The target was a bacterial DUF6883 domain-containing protein.

Target sequence: MPGLTRIDMVQLQEMHYDPVWYSFVIEGLPLTDMMLPNAERAILDIRKLREYTLNPGHLAGGNKARVFASCLGIGQQDAELLRSACLRAILSNEATEKVADSHGKRYQVDFVMQHQGKSAIVRTGWIIRTGEDVPRLTSCYVRTS

Starting minibinder sequence: ESKMERLREKVYKEIKERIEKEMKKRGIKKSDKKAVFKVGKEVLDIAMEKYMGKITLRSIAKLQLIAVLEIVN

Structure prediction before any mutation:
């Protein structure tokens, strides 16, 4: 896939294209179109989002919550919004297979989220446990690079 | 795989043909890059709705961008 020049990105912005989204589009990854297996049946326990990902008081996850708030205006009260966005995103964004282990096959799905006039790339991690056939959310955070 | 490559080629051709057809209908010349990009965005929205779940949104967007850039360059 040919890349875009900096001038092309300026032209896209002037035509009301979201620069975060087009940055995501022009990443140099090959077109694979691999989707998360059984994404329509994915399991996302909202407590992972409410109690960890979006919980600024969580010892290990508080930094994730702060980045969600600063980059998207999303706080703990928005856990259902984030859950719905993740469940929709895995139906139409590619999955990257990660190194499998004895616990299962692991996948990463990135997507662009827009909220309150802000845009950011959200990175989700999923596992299909050994012996199961549905993905389960393992991680969710704003991709900063 | 080759099945997905054939789908991407079909989608690309459809996107490019729709852009060119709309340009002809509206009298838009390829030298008017802003107008071509605007038509391209409209066609992108249609393609994303049509092919959602069949190929990724990033693939559709990349194919549309290649088509627009080929038309204006």
């Amino acid at each position: 896939m040919p890349g875009l020049t900096r001038i092309d990105m300026v032209q896209l912005q002037e035509m009301h294209y979201d620069p975060v989204w087009y940055s995501f589009v022009i990443e140099g990854l090959p077109l694979t179109d691999m989707m998360l297996p059984n994404a329509e049946r994915a399991i996302l326990d909202i407590r992972k989002l409410r109690e960890y990902t979006l919980n600024p008081g969580h010892l290990a996850g508080g930094n994730k919550a702060r980045v969600f708030a600063s980059c998207l205006g999303i706080g703990q009260q928005d856990a259902e919004l984030l859950r719905s966005a993740c469940l929709r995103a895995i139906l139409s964004n590619e999955a990257t297979e990660k190194v499998a282990d004895s616990h299962g096959k692991r996948y990463q799905v990135d997507f662009v989220m827009q909220h309150q006039g802000k845009s950011a790339i959200v990175r989700t991690g999923w596992i299909i446990r050994t012996g199961e056939d549905v993905p389960r959310l393992t991680s969710c955070y704003v991709r900063t690079s | 795989e080759s099945k997905m490559e054939r789908l991407r080629e079909k989608v690309y051709k459809e996107i490019k043909e729709r852009i060119e057809k709309e340009m002809k209908k509206r009298g838009i010349k390829k030298s008017d890059k802003k107008a071509v990009f605007k038509v391209g965005k409209e066609v992108l929205d249609i393609a994303m709705e049509k092919y959602m779940g069949k190929i990724t949104l990033r693939s559709i967007a990349k194919l549309q961008l290649i088509a627009v850039l080929e038309i204006v360059n």

Binding was never measured; every structure and effect described here came from a structure prediction model.

## Mutant 1: position 56

The starting binder served as the first template, and its loop mutation was Thr56 to Ser. The threonine had hydrogen-bonded to target Asp33 and packed against Asp33, Met35, Asn93 and Glu94. The change was predicted to be deleterious. Serine kept the hydrogen bonds but packed only against Asn93, suggesting that threonine's methyl group helped seat the loop.

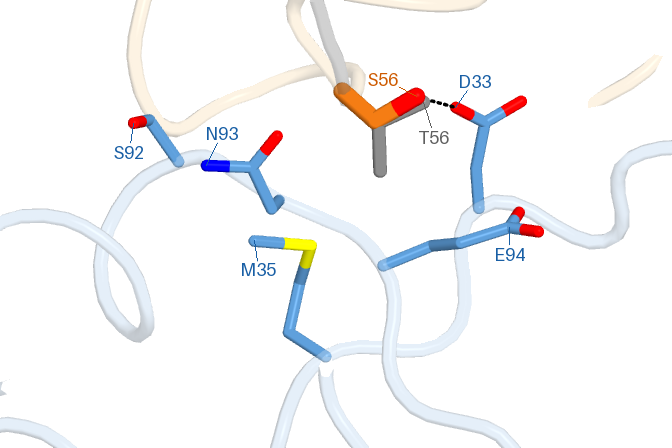
Thr56 to Ser, with the old side chain in gray, the new one in orange, and target Asp33, Met35, Asn93 and Glu94 in blue. Dashes in these pictures mark polar contacts in a single prediction; the description keeps to bonds found in a majority of the models.

## Mutant 2: positions 8 and 34

Arg8 to Asn in helix 1 was paired with Lys34 to Glu in helix 2. The arginine had contacted target Leu31 and formed a salt bridge with Asp33, while the lysine lay against target Met15. The pair was expected to reduce affinity sharply. Glu34 still touched Met15, but Asn8 offered only a hydrogen bond to Asp33. Losing the salt bridge may have mattered, although neither mutation was tested alone.

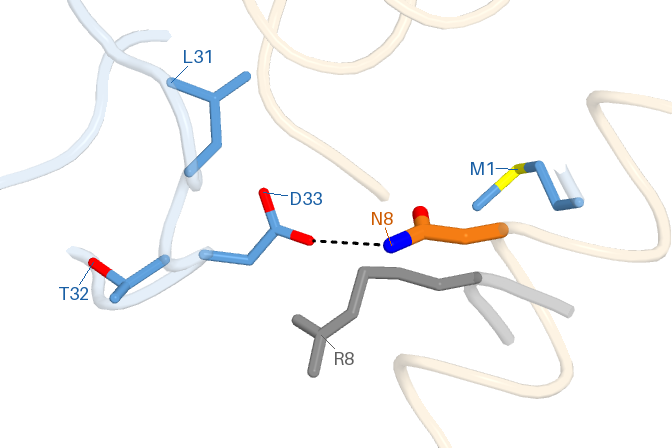
Arg8 to Asn, beside target Leu31 and Asp33.

## Mutant 3: positions 52 and 57

This mutant combined Met52 to Ala in a loop with Leu57 to Gln in helix 3. The methionine had only grazed target Ser92, whereas the leucine packed against it and shared a backbone hydrogen bond with it. The combination was predicted to be strongly beneficial and became the template.

Gln57 kept that bond, packed against target Trp21, Phe24 and Val112, and hydrogen-bonded to the Val112 backbone. Binder Gly53 also gained a backbone hydrogen bond to Ser92, while Ala52 remained peripheral. Glutamine can lay its methylenes against aromatic rings while its amide satisfies a backbone group, a plausible source of the gain, though Ala52 may have contributed.

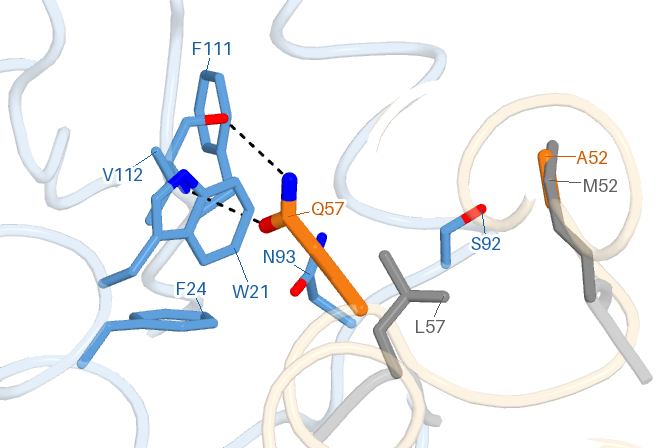
Leu57 to Gln and Met52 to Ala, with target Trp21, Phe24, Ser92 and Val112.

## Mutant 4: position 41

Lys41 to Arg altered a helix 2 residue that, in the new template, hydrogen-bonded to target Gln114. Affinity was expected to fall greatly. Arginine lay against target Tyr17 instead, and binder Gln57 lost its packing with target Trp21 and Phe24. The charge was conserved, so the larger guanidinium group probably disturbed the fit.

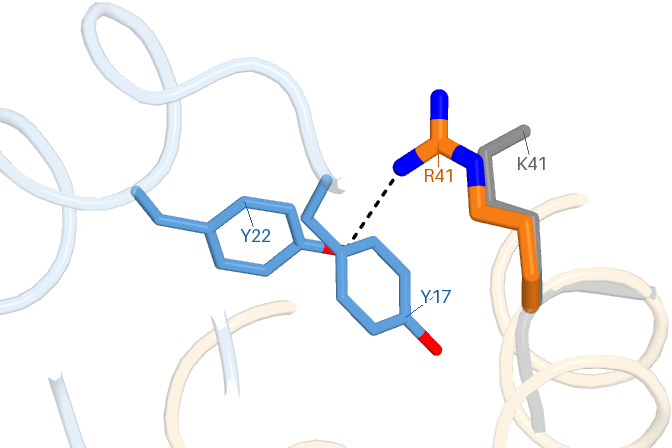
Lys41 to Arg near target Tyr17 and Tyr22, with the old binder laid onto the new pose.

## Mutant 5: position 48

Met48 to Leu changed a helix 2 residue resting against target Trp21. The substitution was expected to enhance affinity, and it joined Ala52 and Gln57 in the template. Leucine retained the contact, and binder Glu9 gained a hydrogen bond to the backbone of target Met1. Being less flexible than methionine, leucine may have offered the indole ring a better-defined surface.

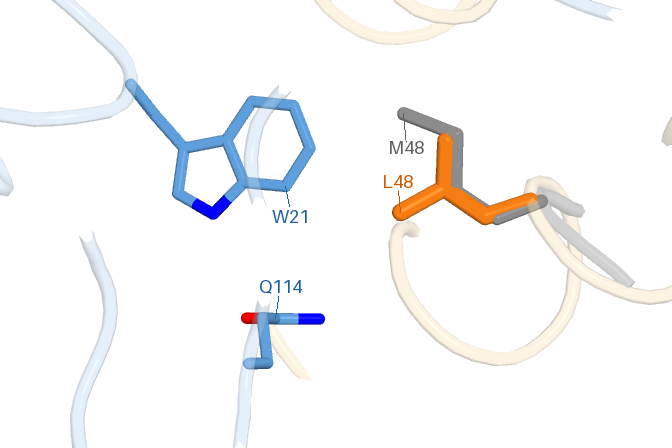
Met48 to Leu, with target Trp21 and Gln114.

## Mutant 6: position 53

Gly53 to Ser added a side chain where the binder's loop backbone hydrogen-bonded to target Ser92. The predicted effect was deleterious. Ser53 made no lasting contact with the target. Glycine adopts backbone angles that other residues disfavor, and the loop may have relied on that freedom.

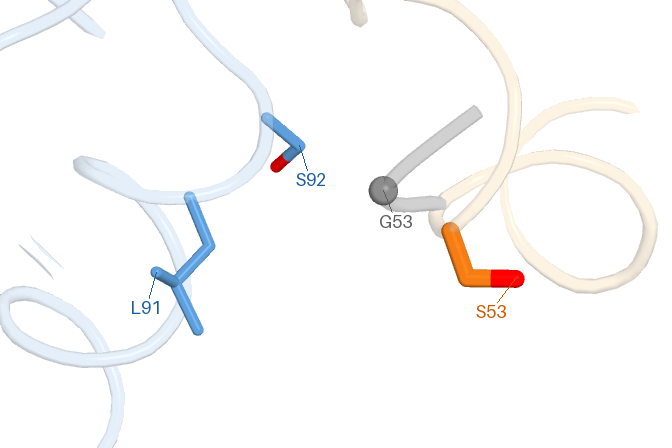
Gly53 to Ser, beside target Leu91 and Ser92.

## Mutant 7: positions 9 and 69

Glu9 to Ala in helix 1 accompanied Leu69 to Met in helix 3. The glutamate had packed against and hydrogen-bonded to target Met1, and the leucine had touched target Asp8, Gln11 and Leu12. Together they were predicted to be neutral, leaving the template unchanged. Met69 kept the same partners, while Ala9 lost the hydrogen bond. New contacts, including a hydrogen bond from binder Asn73 to target Asp8, perhaps compensated.

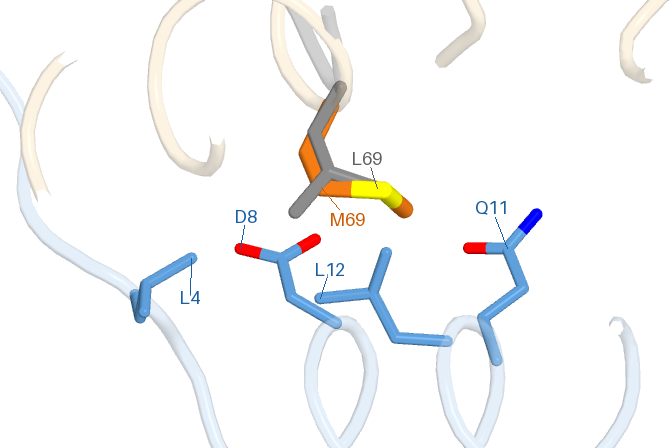
Leu69 to Met, among target Leu4, Asp8, Gln11 and Leu12.

## Mutant 8: positions 8 and 33

Arg8 to Ile came with Lys33 to Gln in helix 2. The arginine had formed a salt bridge with target Asp33, and the lysine had rested on target Met15. A large reduction in affinity was expected. Gln33 preserved its contact, but Ile8 packed against target Met1 instead of pairing with Asp33, again implicating the salt bridge without isolating it.

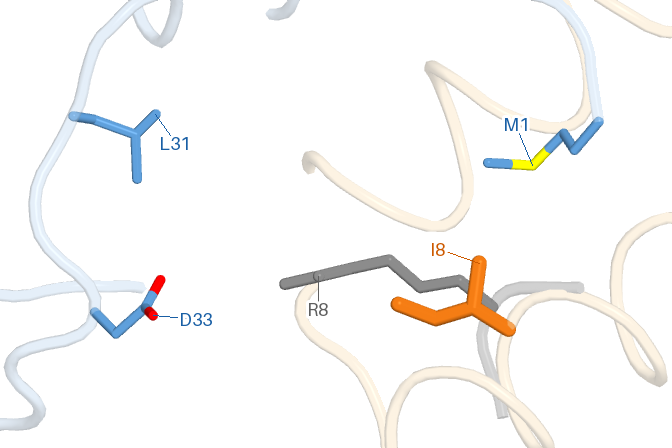
Arg8 to Ile, with target Met1, Leu31 and Asp33.

## Mutant 9: positions 61 and 62

Helix 3 received Ala61 to Val and Lys62 to Thr. The alanine had touched target Trp21, while the lysine stretched across target Leu4, Val25, Leu29 and Leu31. This mutant was predicted to be highly deleterious. Val61 added contact with Val25, but Thr62 reached only Leu4 and Leu31, and binder Lys41 and Asp45 lost their hydrogen bonds to target Gln114. Threonine probably lacked lysine's reach, and adjacent beta-branched residues may have strained the helix.

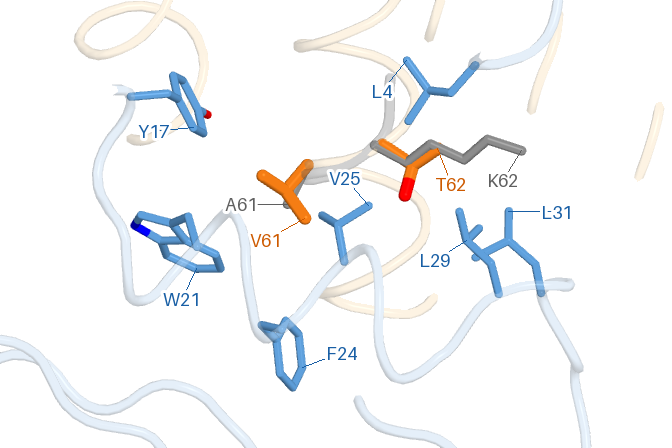
Ala61 to Val and Lys62 to Thr, with target Leu4, Trp21, Val25, Leu29 and Leu31.

## Mutant 10: positions 8 and 58

Arg8 to Lys, at the salt bridge to target Asp33, was combined with Arg58 to Tyr in helix 3. Arg58 had paired with target Glu94, hydrogen-bonded to the Phe24 backbone, and packed against Phe24, Gly28 and Leu31. The mutations were expected to reduce affinity severely. The binder could not be placed reliably on the target, so no new contacts could be interpreted. Tyrosine cannot supply arginine's charge, but either mutation could have been responsible.

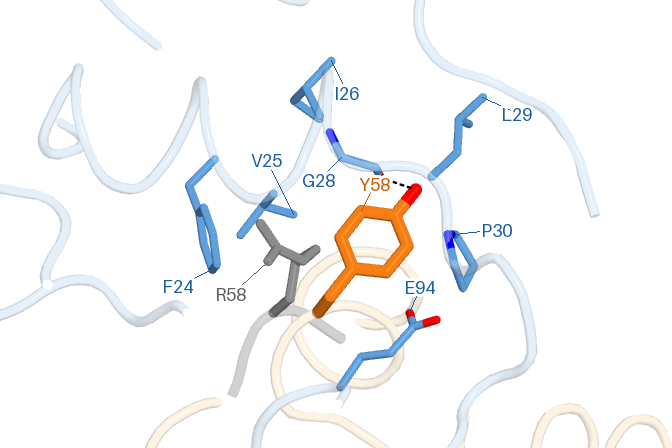
Arg58 to Tyr, with target Phe24, Gly28 and Glu94.

## Mutant 11: position 44

Leu44 to Phe replaced another helix 2 residue lying against target Trp21. It was predicted to be strongly deleterious. Phenylalanine still touched the tryptophan, but the hydrogen bonds from binder Lys41 and Asp45 to target Gln114 disappeared. The bulkier ring may have changed how the helix sat.

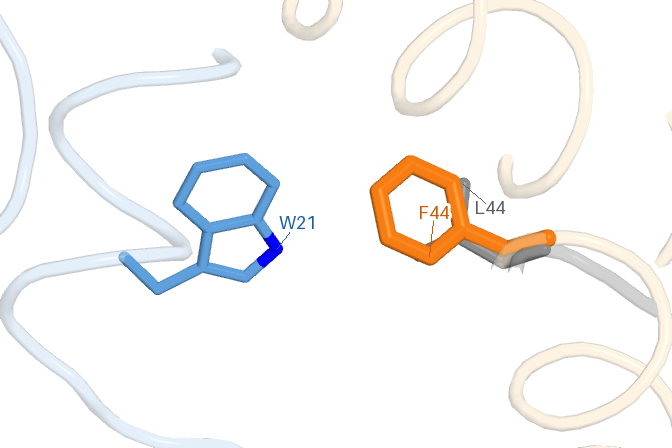
Leu44 to Phe beside target Trp21, with the old binder superimposed on the new pose.

## Mutant 12: positions 4 and 66

Met4 to Gly in helix 1 was made alongside Ile66 to Ser in helix 3. The methionine had brushed target Asp33, and the isoleucine had covered target Pro2, Gly3 and Leu4. Expected affinity dropped steeply. Gly4 made no stable contact, Ser66 only skimmed Pro2, and binder Arg8 lost its salt bridge. Reduced hydrophobic packing and a helix loosened by glycine were both plausible causes.

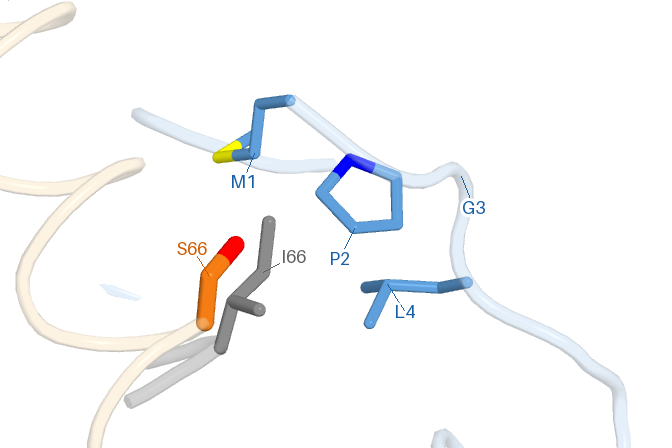
Ile66 to Ser, with target Met1, Pro2, Gly3 and Leu4.

## Mutant 13: positions 12 and 53

Tyr12 to Met in helix 1 was coupled with Gly53 to Gln. The tyrosine had lain against target Met1 and Pro2, and the glycine backbone had bonded to target Ser92. The pair was predicted to be deleterious. Gln53 kept that bond and added packing against target Leu91, whereas Met12 scarcely reached Pro2. The cost may have come from losing the aromatic ring, glycine's flexibility, or both.

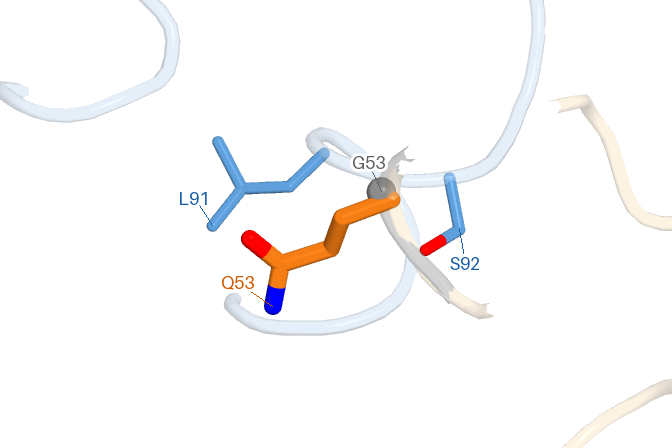
Gly53 to Gln, beside target Leu91 and Ser92.

## Mutant 14: position 69

Leu69 to Phe revisited the helix 3 contact with target Asp8, Gln11 and Leu12. This was expected to reduce affinity greatly. The ring reached target Leu4 but left Gln11, while binder Glu9 and Tyr12 lost contact with target Met1 and Pro2, respectively. The site seemed to accommodate leucine or flexible methionine more readily than a rigid ring.

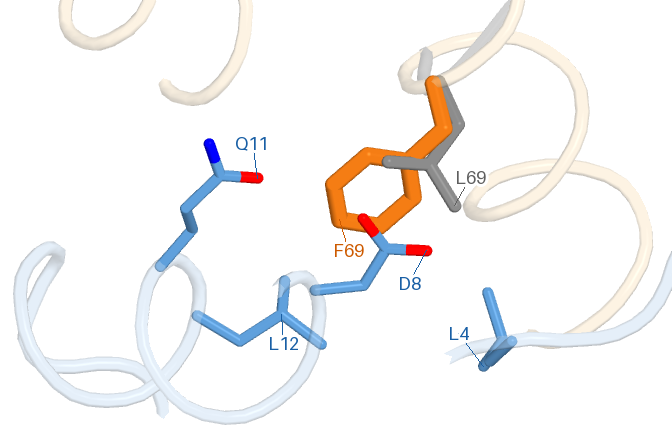
Leu69 to Phe among target Leu4, Asp8, Gln11 and Leu12, with the old binder overlaid on the new pose.

## Mutant 15: positions 33 and 73

Lys33 to Tyr was joined by Asn73 to Thr at the binder's C terminus. The lysine had touched target Met15, and the asparagine had hydrogen-bonded to target Gln11. The predicted effect was highly deleterious. Neither new residue held a steady contact, and the binder shifted on the target. The original residues may have helped fix its orientation, but their roles could not be separated.

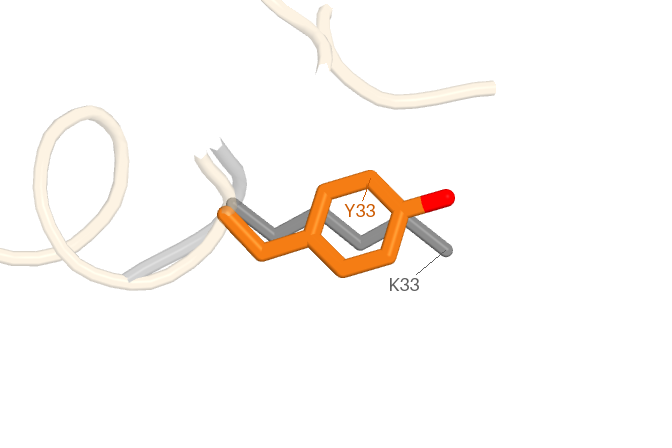
Lys33 to Tyr, with the old binder laid onto the new pose and no target residue close enough to draw.

## Mutant 16: positions 44 and 52

This mutant carried Leu44 to Ile and Ala52 to Arg. The leucine had packed against target Trp21, and the alanine had lightly touched target Ser92. Affinity was expected to be much reduced. Binder Ile44 and Leu48 both lost Trp21, the hydrogen bonds to target Gln114 vanished, and Arg52 merely grazed target Leu91 and Ser92. Branching nearer the backbone may have spoiled the fit at position 44, although the arginine could also have contributed.

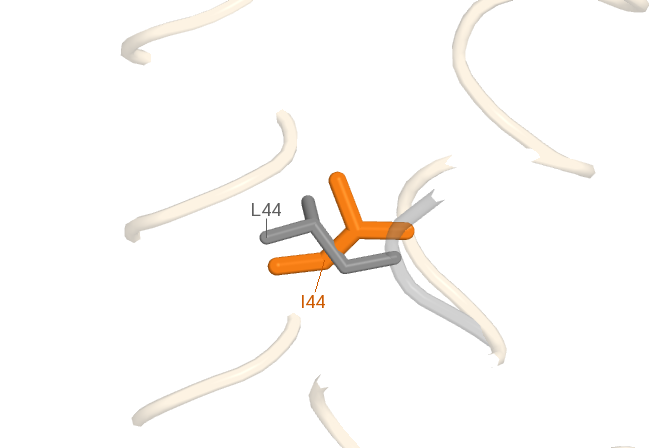
Leu44 to Ile, with the old binder overlaid on the new pose and no target residue near enough to show.

## Mutant 17: positions 59 and 64

Ser59 to Thr and Gln64 to Met both lay in helix 3. The serine had made marginal contact with target Leu31, and the glutamine had hydrogen-bonded to target Tyr17. They were predicted to be deleterious together. Thr59 had no consistent partner, Met64 simply packed against Tyr17, and binder Lys62 lost Leu31. Nonpolar contact was perhaps a poor substitute for the hydrogen bond, though neither change was isolated.

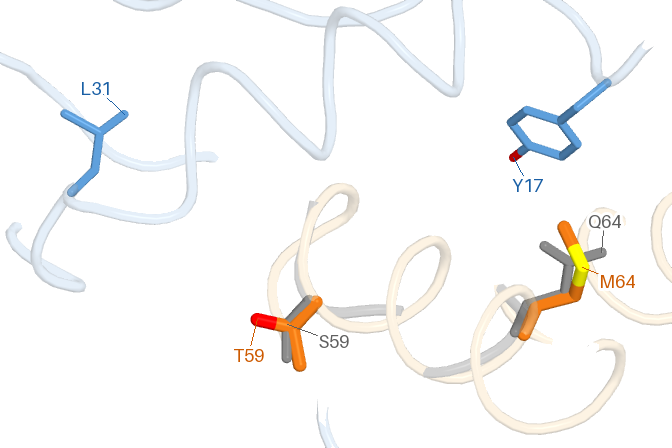
Gln64 to Met and Ser59 to Thr, with target Tyr17 and Leu31.

## Mutant 18: position 44

Leu44 to Lys returned to the helix 2 contact with target Trp21. It was expected to reduce affinity substantially. Lysine hardly touched the ring, and the hydrogen bonds to target Gln114 were lost again. Taken with the phenylalanine and isoleucine mutants, this suggested that both leucine's shape and its hydrophobicity mattered.

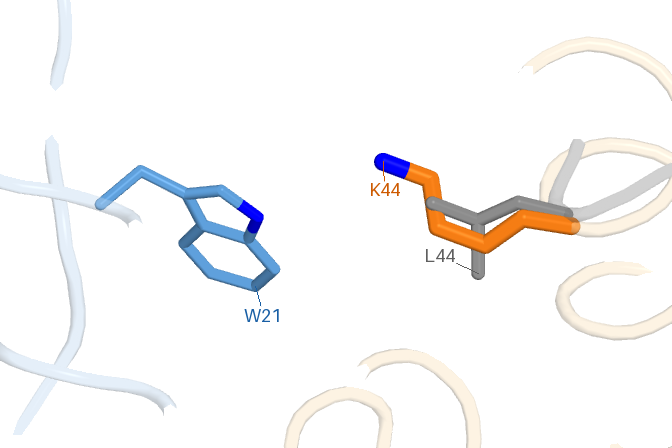
Leu44 to Lys beside target Trp21, with the old binder superimposed on the new pose.

## The final template

Mutant 5 was the best design overall. It carried Met48 to Leu, Met52 to Ala and Leu57 to Gln, had a confidently modelled interface, and was expected to have much higher affinity than the starting binder.

Final sequence: ESKMERLREKVYKEIKERIEKEMKKRGIKKSDKKAVFKVGKEVLDIALEKYAGKITQRSIAKLQLIAVLEIVN

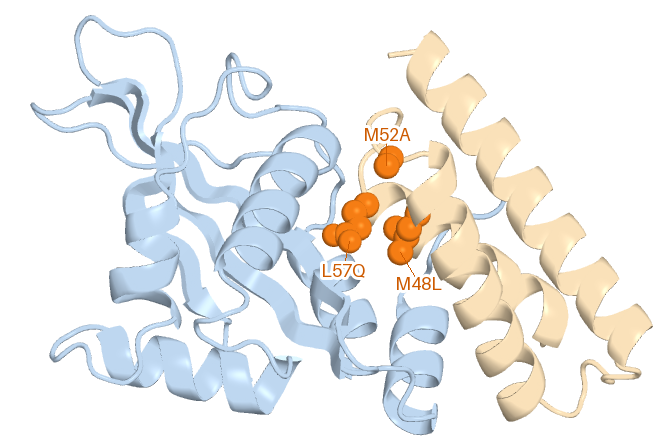
The final complex, with the target in pale blue, the binder in pale orange, and side chains that differ from the start as orange spheres.

## What the target wanted

The predictions favored a binder that fitted closely around target Trp21, using leucines at binder positions 44 and 48, a small alanine at 61, and a glutamine at 57 that also bonded to the backbones of target Ser92 and Val112. Binder Phe37, Leu65, Ile66 and Leu69, together with Tyr12 and the long chain of Lys62, covered the largely nonpolar surface formed by the target's N-terminal region.

Around this packing, the favored polar groups were arginines at 8 and 58 facing target Asp33 and Glu94, Lys41 and Asp45 bonding to target Gln114, and Gln64 bonding to target Tyr17. In the binder's loop, glycine at 53 and threonine at 56 were each preferred to serine.

Single mutations argued against aromatic bulk at 44 or 69, lysine at 44, and arginine at 41. Paired mutations cautioned, less directly, against replacing either salt-bridging arginine, shortening the side chains at 62 or 66, or changing 33 and 73 together. Even conservative substitutions were often predicted to reduce affinity, so side-chain shape and reach appeared to matter alongside charge and polarity.